# Designing a minibinder against a Dinophyceae sulfhydryl oxidase

Target sequence: MSASLQTSNETTDICGAQWLLLWTTAAYSPEVPNRDEKEALETFFHKFQDLCRDGPYAHGYSRAVKEHGPPPVTSRRELMLWLCTAENRCLKAAGLATNRCRYFDLMSRWRYADGYL

Starting binder: MSKKEKKNLEKLKKEANLFFDQAYSLYDKLKKMPEDTKEYKEYAKELYNYVLSVLEVAEGLMILTGVDLEERLKEMEKVFKKVEKIVKKVKKEE

Computed backbone of the complex, before any changes:
């Protein structure tokens, strides 16, 4: 039934927009969120509808939630490492090179990407 | 906040708007479907869940990052109310 909502050539790359949104929101979240910030993180990441239907990332976020549990909201470090593992699952299934899940490298890429320092 | 961080947040806002535009595209598709089909009814229910998620995500994004999506949120709330009416009608006819 969800096939009726599949996007086609009428839209831009929804899968790319989705994962960029997930990564950037995580990278700009608080390092150690307080109670209210944890609630906002839960609303964002646990309620996020996976709109990616095609390609190597198809259903990758929702599948990662089902198999590994929802992303942790205890720290930015844990959240970003969870996202890295979820993305690597998609890459591995597609036969593509996976990413090294090092927190500093992920922050460099998603928050400080343009030659920080 | 550095210029680089401000640039990244502008890119975040741009991609969030693209994500919201996808919801409008899906709503436009629903309006073109024959209303007496099982496909229309299932599509409407799925779209309701997606638009609700978009509203919740937009609110969370503003809290977490400070990006201003208030105008887009108001526009999406109008779409949500229209989809909500459709789904209530569909469920009553079931």
């Amino acid at each position: 039934m969800s096939a009726s909502l599949q996007t086609s050539n009428e839209t831009t790359d929804i899968c790319g927009a989705q994962w960029l949104l997930l990564w950037t929101t995580a990278a700009y979240s608080p390092e150690v969120p307080n109670r209210d910030e944890k609630e906002a993180l839960e609303t964002f990441f646990h309620k996020f509808q996976d709109l990616c239907r095609d390609g190597p990332y198809a259903h990758g976020y929702s599948r990662a939630v089902k198999e590994h549990g929802p992303p942790p909201v205890t720290s930015r470090r844990e959240l970003m490492l969870w996202l890295c593992t979820a993305e690597n699952r998609c890459l591995k299934a597609a036969g593509l090179a996976t990413n090294r899940c090092r927190y500093f490298d992920l922050m460099s890429r998603w928050r400080y990407a343009d030659g920080y320092l | 906040m550095s210029k680089k961080e401000k640039k990244n947040l502008e890119k975040l806002k741009k991609e969030a708007n693209l994500f919201f535009d996808q919801a409008y595209s899906l709503y436009d598709k629903l309006k073109k479907m024959p209303e007496d089909t099982k496909e229309y009814k299932e599509y409407a229910k799925e779209l309701y869940n997606y638009v609700l998620s978009v509203l919740e995500v937009a609110e969370g994004l503003m809290i977490l990052t400070g990006v201003d999506l208030e105008e887009r949120l108001k526009e999406m709330e109008k779409v949500f109310k229209k989809v909500e009416k459709i789904v209530k009608k569909v469920k009553k006819e079931e």

All structures and outcomes here come from computation, and none has been measured.

## Round 1

Does p.Leu12Val with p.Lys29Glu give tighter, looser or the same binding as the starting binder, the initial baseline?

Prediction: Much looser. In helix 1, binder Leu12 rests against target Leu21 and Thr24, while binder Lys29 only grazes the target. The variant cannot be placed reliably. Valine may be too short for that patch, though the charge reversal could also contribute.

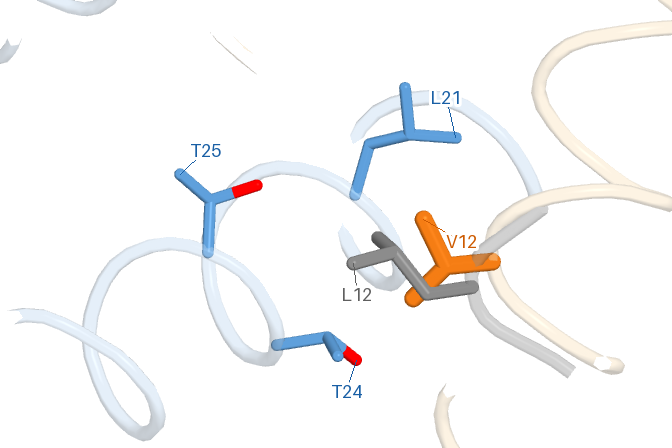
The p.Leu12Val replacement, old side chain gray and new orange, with target Leu21, Thr24 and Thr25 in blue. In every panel, a dashed line is a polar contact in that particular model; only those that persist from model to model count as bonds in the text.

## Round 2

How does a binder carrying p.Val57Ile and p.Gly60Ala compare with the baseline?

Prediction: It probably outperforms the baseline by far. In helix 2, binder Ile57 keeps valine's contacts with target Phe44 and Phe48 and adds Lys47 and Leu51. Binder Ala60 settles against target Ala40 and Thr43, where glycine hardly reached the surface. Each replacement adds one carbon, plausibly filling spare room, and alanine also favors a helix. Their shares cannot be separated, and both enter the baseline.

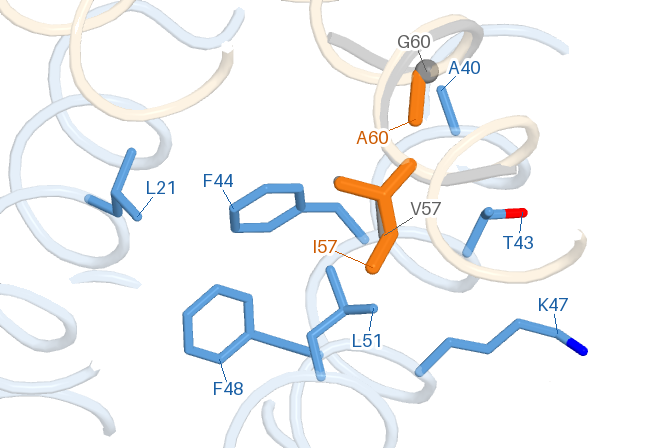
The p.Val57Ile and p.Gly60Ala replacements with target Ala40, Thr43, Phe44, Lys47, Phe48 and Leu51.

## Round 3

What is the binding outcome of p.Leu64Met?

Prediction: Greatly impaired binding. Binder Leu64 sits on target Ala40 and Leu41. Methionine keeps Leu41 but trades Ala40 for target Ser29, Pro30 and Glu37. The longer, more flexible chain seems to stray toward more polar surroundings, where branched leucine fits compactly. The baseline keeps leucine.

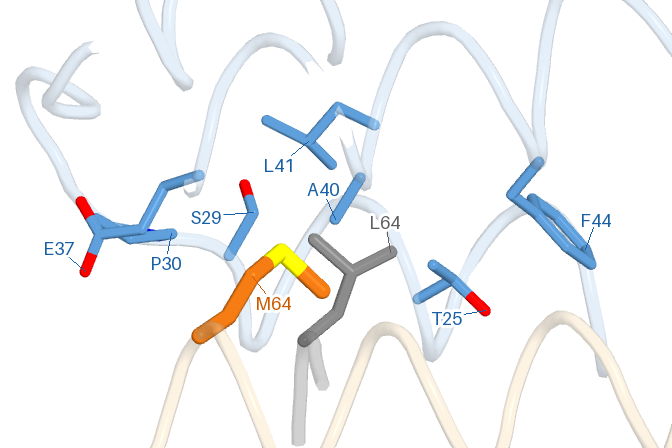
The p.Leu64Met replacement with target Ser29, Pro30, Glu37, Ala40 and Leu41.

## Round 4

What is the verdict on p.Ala60Gly with p.Leu61Phe: tighter, looser or the same binding?

Prediction: Much looser. Binder Ala60 contacts target Ala40 and Thr43, and binder Leu61 lies against target Thr25 and Phe44. No dependable complex emerges for the variant. Removing the methyl may leave a gap while the aromatic ring crowds its neighbors. Neither replacement is kept.

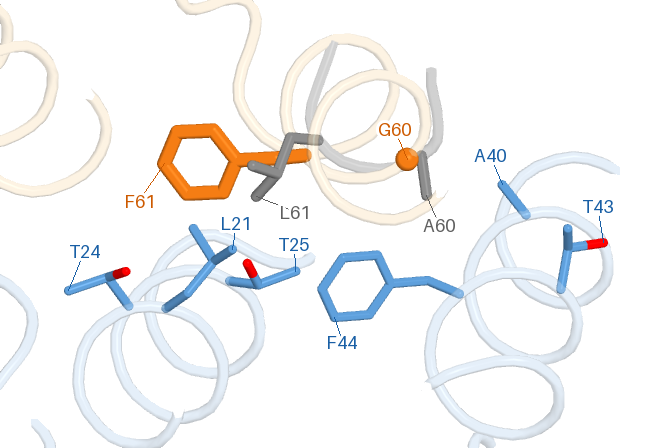
The p.Ala60Gly and p.Leu61Phe replacements with target Thr25, Ala40, Thr43 and Phe44.

## Round 5

How does p.Ile63Asp fare against the baseline?

Prediction: It probably falls far short. Binder Ile63 leans on target Glu37 and Ala40, and with aspartate the binder's placement becomes uncertain. A likely reason is that aspartate gives up nonpolar surface and brings a negative charge near target Glu37. Isoleucine stays.

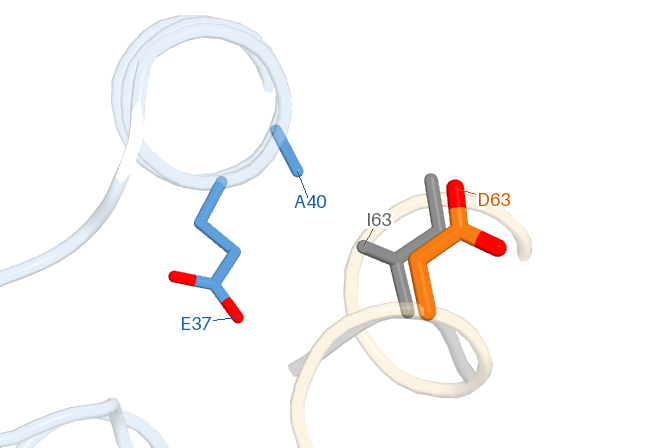
The p.Ile63Asp replacement with target Glu37 and Ala40.

## Round 6

How would you characterise binding after p.Leu9Ala and p.Glu46Gln?

Prediction: Greatly impaired. In the baseline, binder Leu9 touches target Tyr28, and binder Glu46 hydrogen-bonds to target Ser4. The variant has no trustworthy arrangement and is dropped. Glutamine can still hydrogen-bond, so lost packing on the tyrosine is a plausible cause, but the pair does not isolate it.

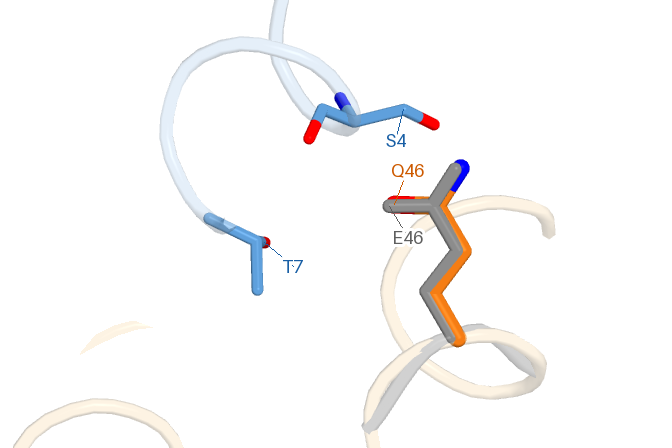
The p.Glu46Gln replacement, laid onto the earlier design's pose, with target Ser4 and Thr7.

## Round 7

Is binding tighter, looser or the same with p.Thr65Asn?

Prediction: Much looser. Binder Thr65 rests against target Tyr28, and the variant cannot be positioned with confidence. Asparagine is more polar and lacks threonine's methyl group, which probably suits the aromatic ring. The baseline stands.

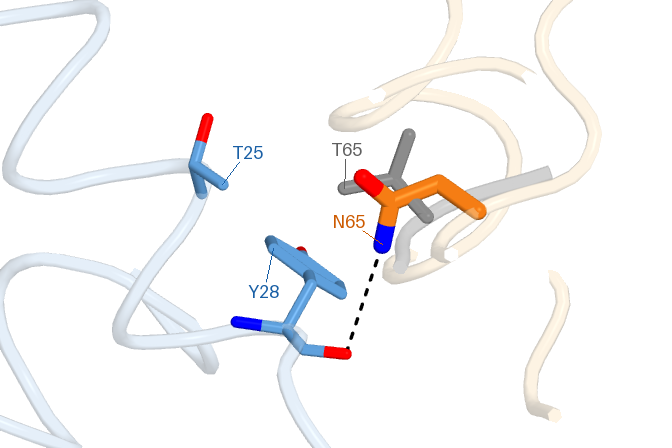
The p.Thr65Asn replacement with target Thr25 and Tyr28.

## Round 8

How do p.Lys4Arg and p.Asn8Lys affect the binder relative to the baseline?

Prediction: It probably underperforms by a wide margin. Binder Asn8 hydrogen-bonds to target Tyr28. Lysine still touches that residue but loses the bond and puts a positive charge near target Arg111. The binder shifts, and its Glu5 loses a salt bridge to that arginine. Binder position 4 is peripheral with either side chain, so Lys8 seems the likelier cause. Both are discarded.

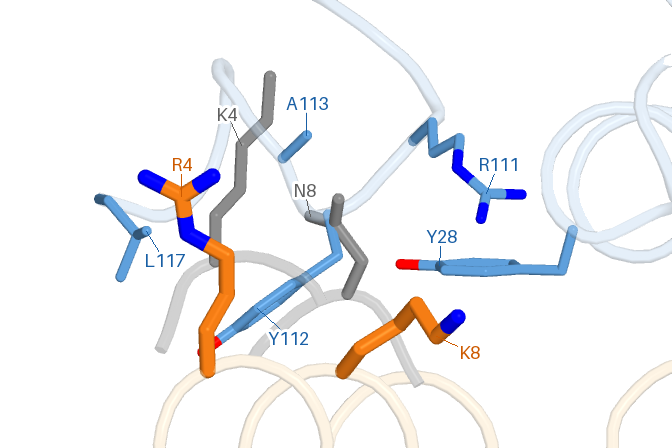
The p.Lys4Arg and p.Asn8Lys replacements, the old binder laid onto the new pose, with target Tyr28, Arg111 and Tyr112.

## Round 9

What happens to binding with p.Glu56Gln and p.Leu61Asp?

Prediction: It is greatly impaired. Neutral Gln56 gives up the binder's salt bridge to target Lys47. Binder Asp61 gains a hydrogen bond to target Thr25 but sets a charge against Phe44, and the binder moves. That bond probably cannot repay the lost ion pair and the cost of taking a carboxylate out of water. The baseline is unchanged.

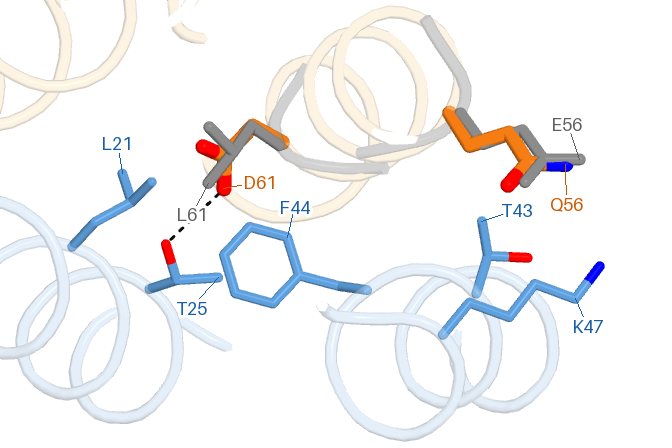
The p.Glu56Gln and p.Leu61Asp replacements with target Thr25, Phe44 and Lys47.

## Round 10

What is the verdict on p.Asn8Glu: tighter, looser or the same binding?

Prediction: Much looser. Glutamate might seem a good partner for target Arg111, yet no reliable complex results. Together with round 8, this suggests that target Tyr28 prefers the short, neutral amide of binder Asn8 to a longer chain of either charge. Asparagine stays.

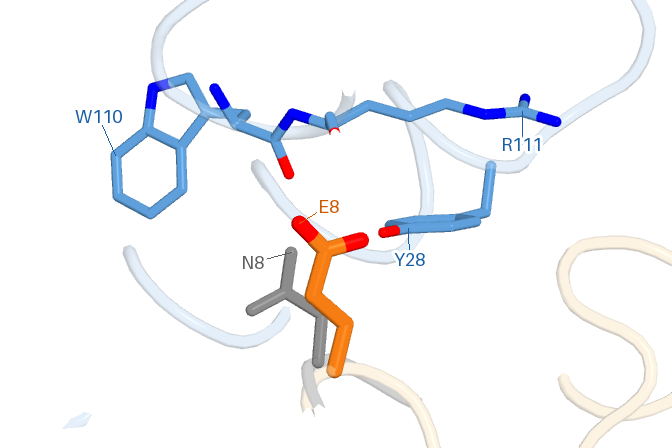
The p.Asn8Glu replacement, laid onto the earlier design's pose, with target Tyr28, Trp110 and Arg111.

## Round 11

How does p.Ser25Glu with p.Val54Leu compare with the baseline?

Prediction: It probably outperforms the baseline. Binder Leu54 contacts target Leu51, as valine does, while binder position 25 goes from brushing target Glu10 to brushing Thr11. Binder Ser53 shifts its packing from target Leu51 to Asp50, and binder Leu61 loses target Phe44. Leucine may fill the space better, but the contacts give no clear explanation. Both replacements join the baseline.

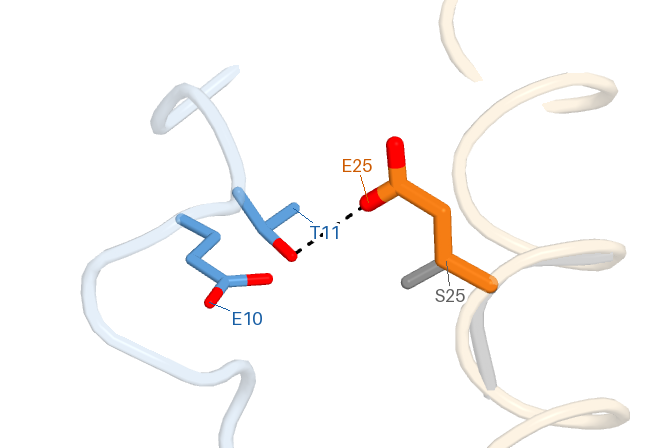
The p.Ser25Glu replacement with target Glu10 and Thr11.

## Round 12

What is the binding outcome of p.Leu9Phe with p.Glu15Gln?

Prediction: Greatly impaired binding. Binder Phe9 lacks leucine's steady contact with target Tyr28, although binder Gln15 keeps target Leu20 and adds Ala17. The binder shifts, separating its Ser53 and Leu54 from target Asp50 and Leu51. The rigid ring may fit poorly, though the lost charge could matter too. Neither is carried forward.

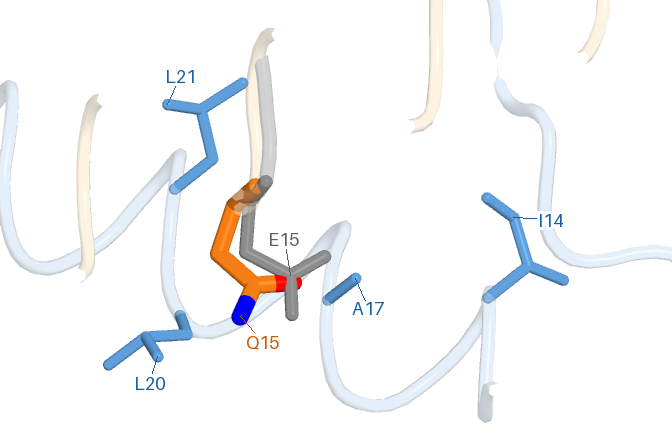
The p.Glu15Gln replacement with target Ile14, Ala17, Leu20 and Leu21.

## Round 13

Does p.Ala16Phe make binding tighter, looser or the same?

Prediction: Tighter. Binder Ala16 only skims target Leu21, and phenylalanine only skims Leu21 and Leu51, so direct contact explains little. Elsewhere, binder Lys11, Glu15 and Leu26 gain contacts with target Leu20, Leu21 and Leu5, respectively. The ring may help indirectly by adjusting how helix 1 sits. It enters the baseline.

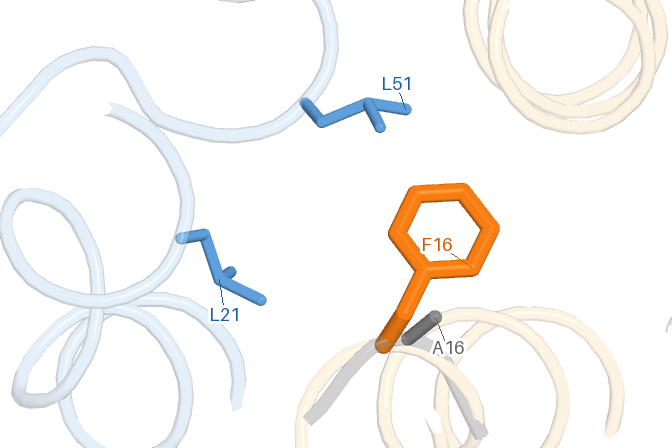
The p.Ala16Phe replacement with target Leu21 and Leu51.

## Round 14

How does a binder with p.Lys4Leu and p.Leu9Tyr fare against the baseline?

Prediction: It probably does far worse. Binder position 4 loses its hold on target Ala113, and binder Tyr9 makes no lasting contact where leucine meets target Tyr28. Alanine, phenylalanine and tyrosine at position 9 all accompany large losses, suggesting that leucine's shape matters, though each comes with a second replacement. The baseline stands.

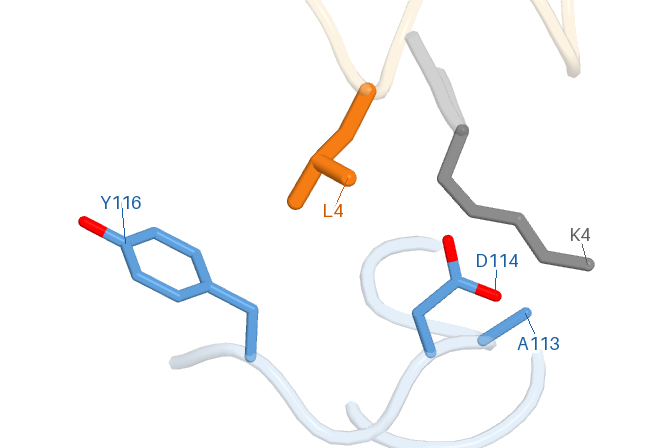
The p.Lys4Leu replacement with target Ala113, Asp114 and Tyr116.

## Round 15

How would you characterise binding after p.Glu39Asn and p.Ile63Leu?

Prediction: Essentially unchanged. Binder position 39 stays at the fringe, near the target's N-terminus. Binder Leu63 contacts target Glu37 where isoleucine contacts Ala40, apparently an even trade between similar nonpolar chains. Neither replacement is adopted.

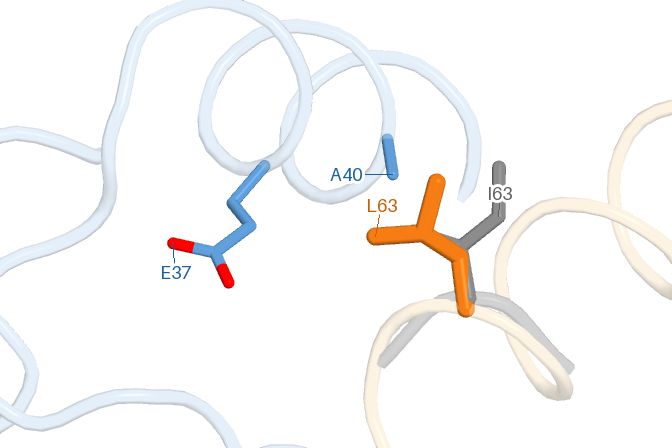
The p.Ile63Leu replacement with target Glu37 and Ala40.

## Round 16

Is binding tighter, looser or the same with p.Ile63Met?

Prediction: About the same. Binder Met63 retains target Ala40 and also reaches Asp36. Given the results with leucine and aspartate, this acidic edge seems to accept several nonpolar shapes while disfavoring a negative charge. The baseline keeps isoleucine.

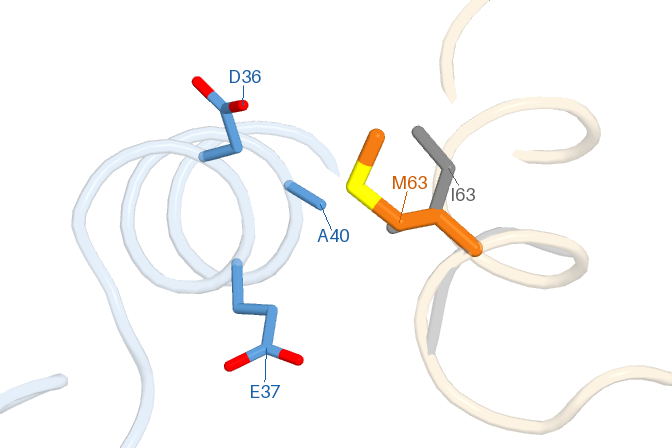
The p.Ile63Met replacement with target Asp36, Glu37 and Ala40.

## Round 17

How do p.Glu15Asp and p.Leu47Glu affect the binder relative to the baseline?

Prediction: It probably underperforms. Binder Glu15 lies along target Ala17 and Leu21, whereas the shorter aspartate meets Leu20. Binder position 47 loses its faint contact with target Leu5. The binder shifts, and its Lys4, Glu5 and Lys11 each lose a contact. Shorter reach or a charge at a formerly nonpolar site could be responsible. Both are dropped.

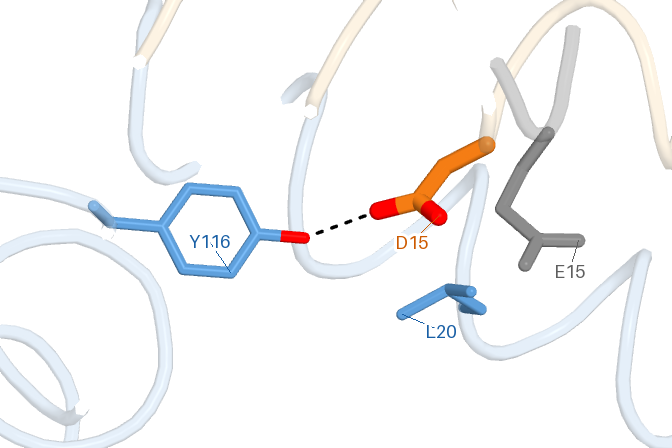
The p.Glu15Asp replacement, the old binder laid onto the new pose, with target Leu20 and Tyr116.

## Round 18

What happens to binding with p.Glu46Leu and p.Ala60Phe?

Prediction: It is greatly impaired. Binder Glu46 hydrogen-bonds to the backbone of target Leu5, which a leucine side chain cannot do. The binder adopts a different arrangement, with its Leu46 on target Leu51 and Arg53 and its Phe60 on target Ala40 and Leu41. The ring may be too large for alanine's place against target Ala40 and Thr43. Neither is kept.

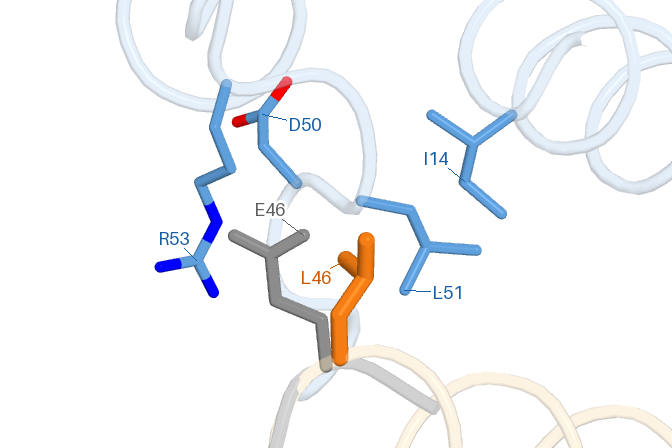
The p.Glu46Leu replacement, the old binder laid onto the new pose, with target Ile14, Asp50, Leu51 and Arg53.

## What this target wants

The best design carries p.Ala16Phe, p.Ser25Glu, p.Val54Leu, p.Val57Ile and p.Gly60Ala. Its interface is modelled with confidence, and it is predicted to bind far better than the start.

Final binder: MSKKEKKNLEKLKKEFNLFFDQAYELYDKLKKMPEDTKEYKEYAKELYNYVLSLLEIAEALMILTGVDLEERLKEMEKVFKKVEKIVKKVKKEE

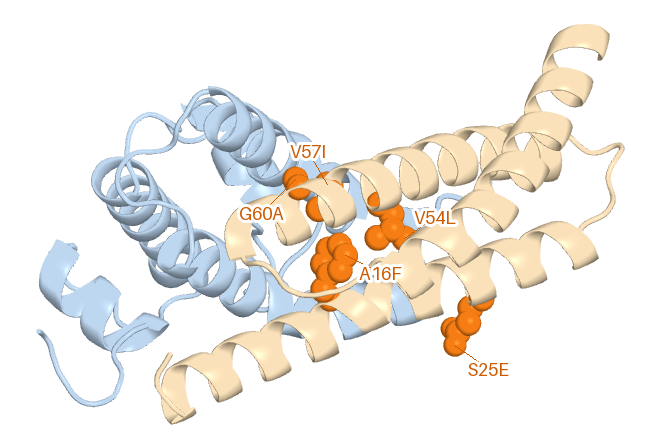
The whole final complex, target pale blue and binder pale orange, with side chains that differ from the start as orange spheres.

On binder helix 2, the predictions favor closely fitted nonpolar side chains: Leu54, Ile57 and Leu61 over the target's Phe44 and Leu51 surface, and small Ala60 and branched Leu64 at target Ala40. Binder position 63 accepts isoleucine, leucine or methionine. Binder Glu46 and Glu56 appear worth keeping for their polar links to target Leu5 and Lys47, though neither is tested alone.

Around target Tyr28, the predictions favor binder Asn8 for its hydrogen bond and Leu9 and Thr65 for packing. Near target Leu21, they favor binder Leu12 and Phe16. Binder Glu25 is less certain, since it arrives with Leu54 and ends up near the like charge of target Glu10.

They disfavor charged side chains at binder position 8, aspartate at 63, methionine at 64 and asparagine at 65. Paired replacements also argue against aromatic rings at 9, 60 and 61, smaller side chains at 9 and 12, and aspartate at 61.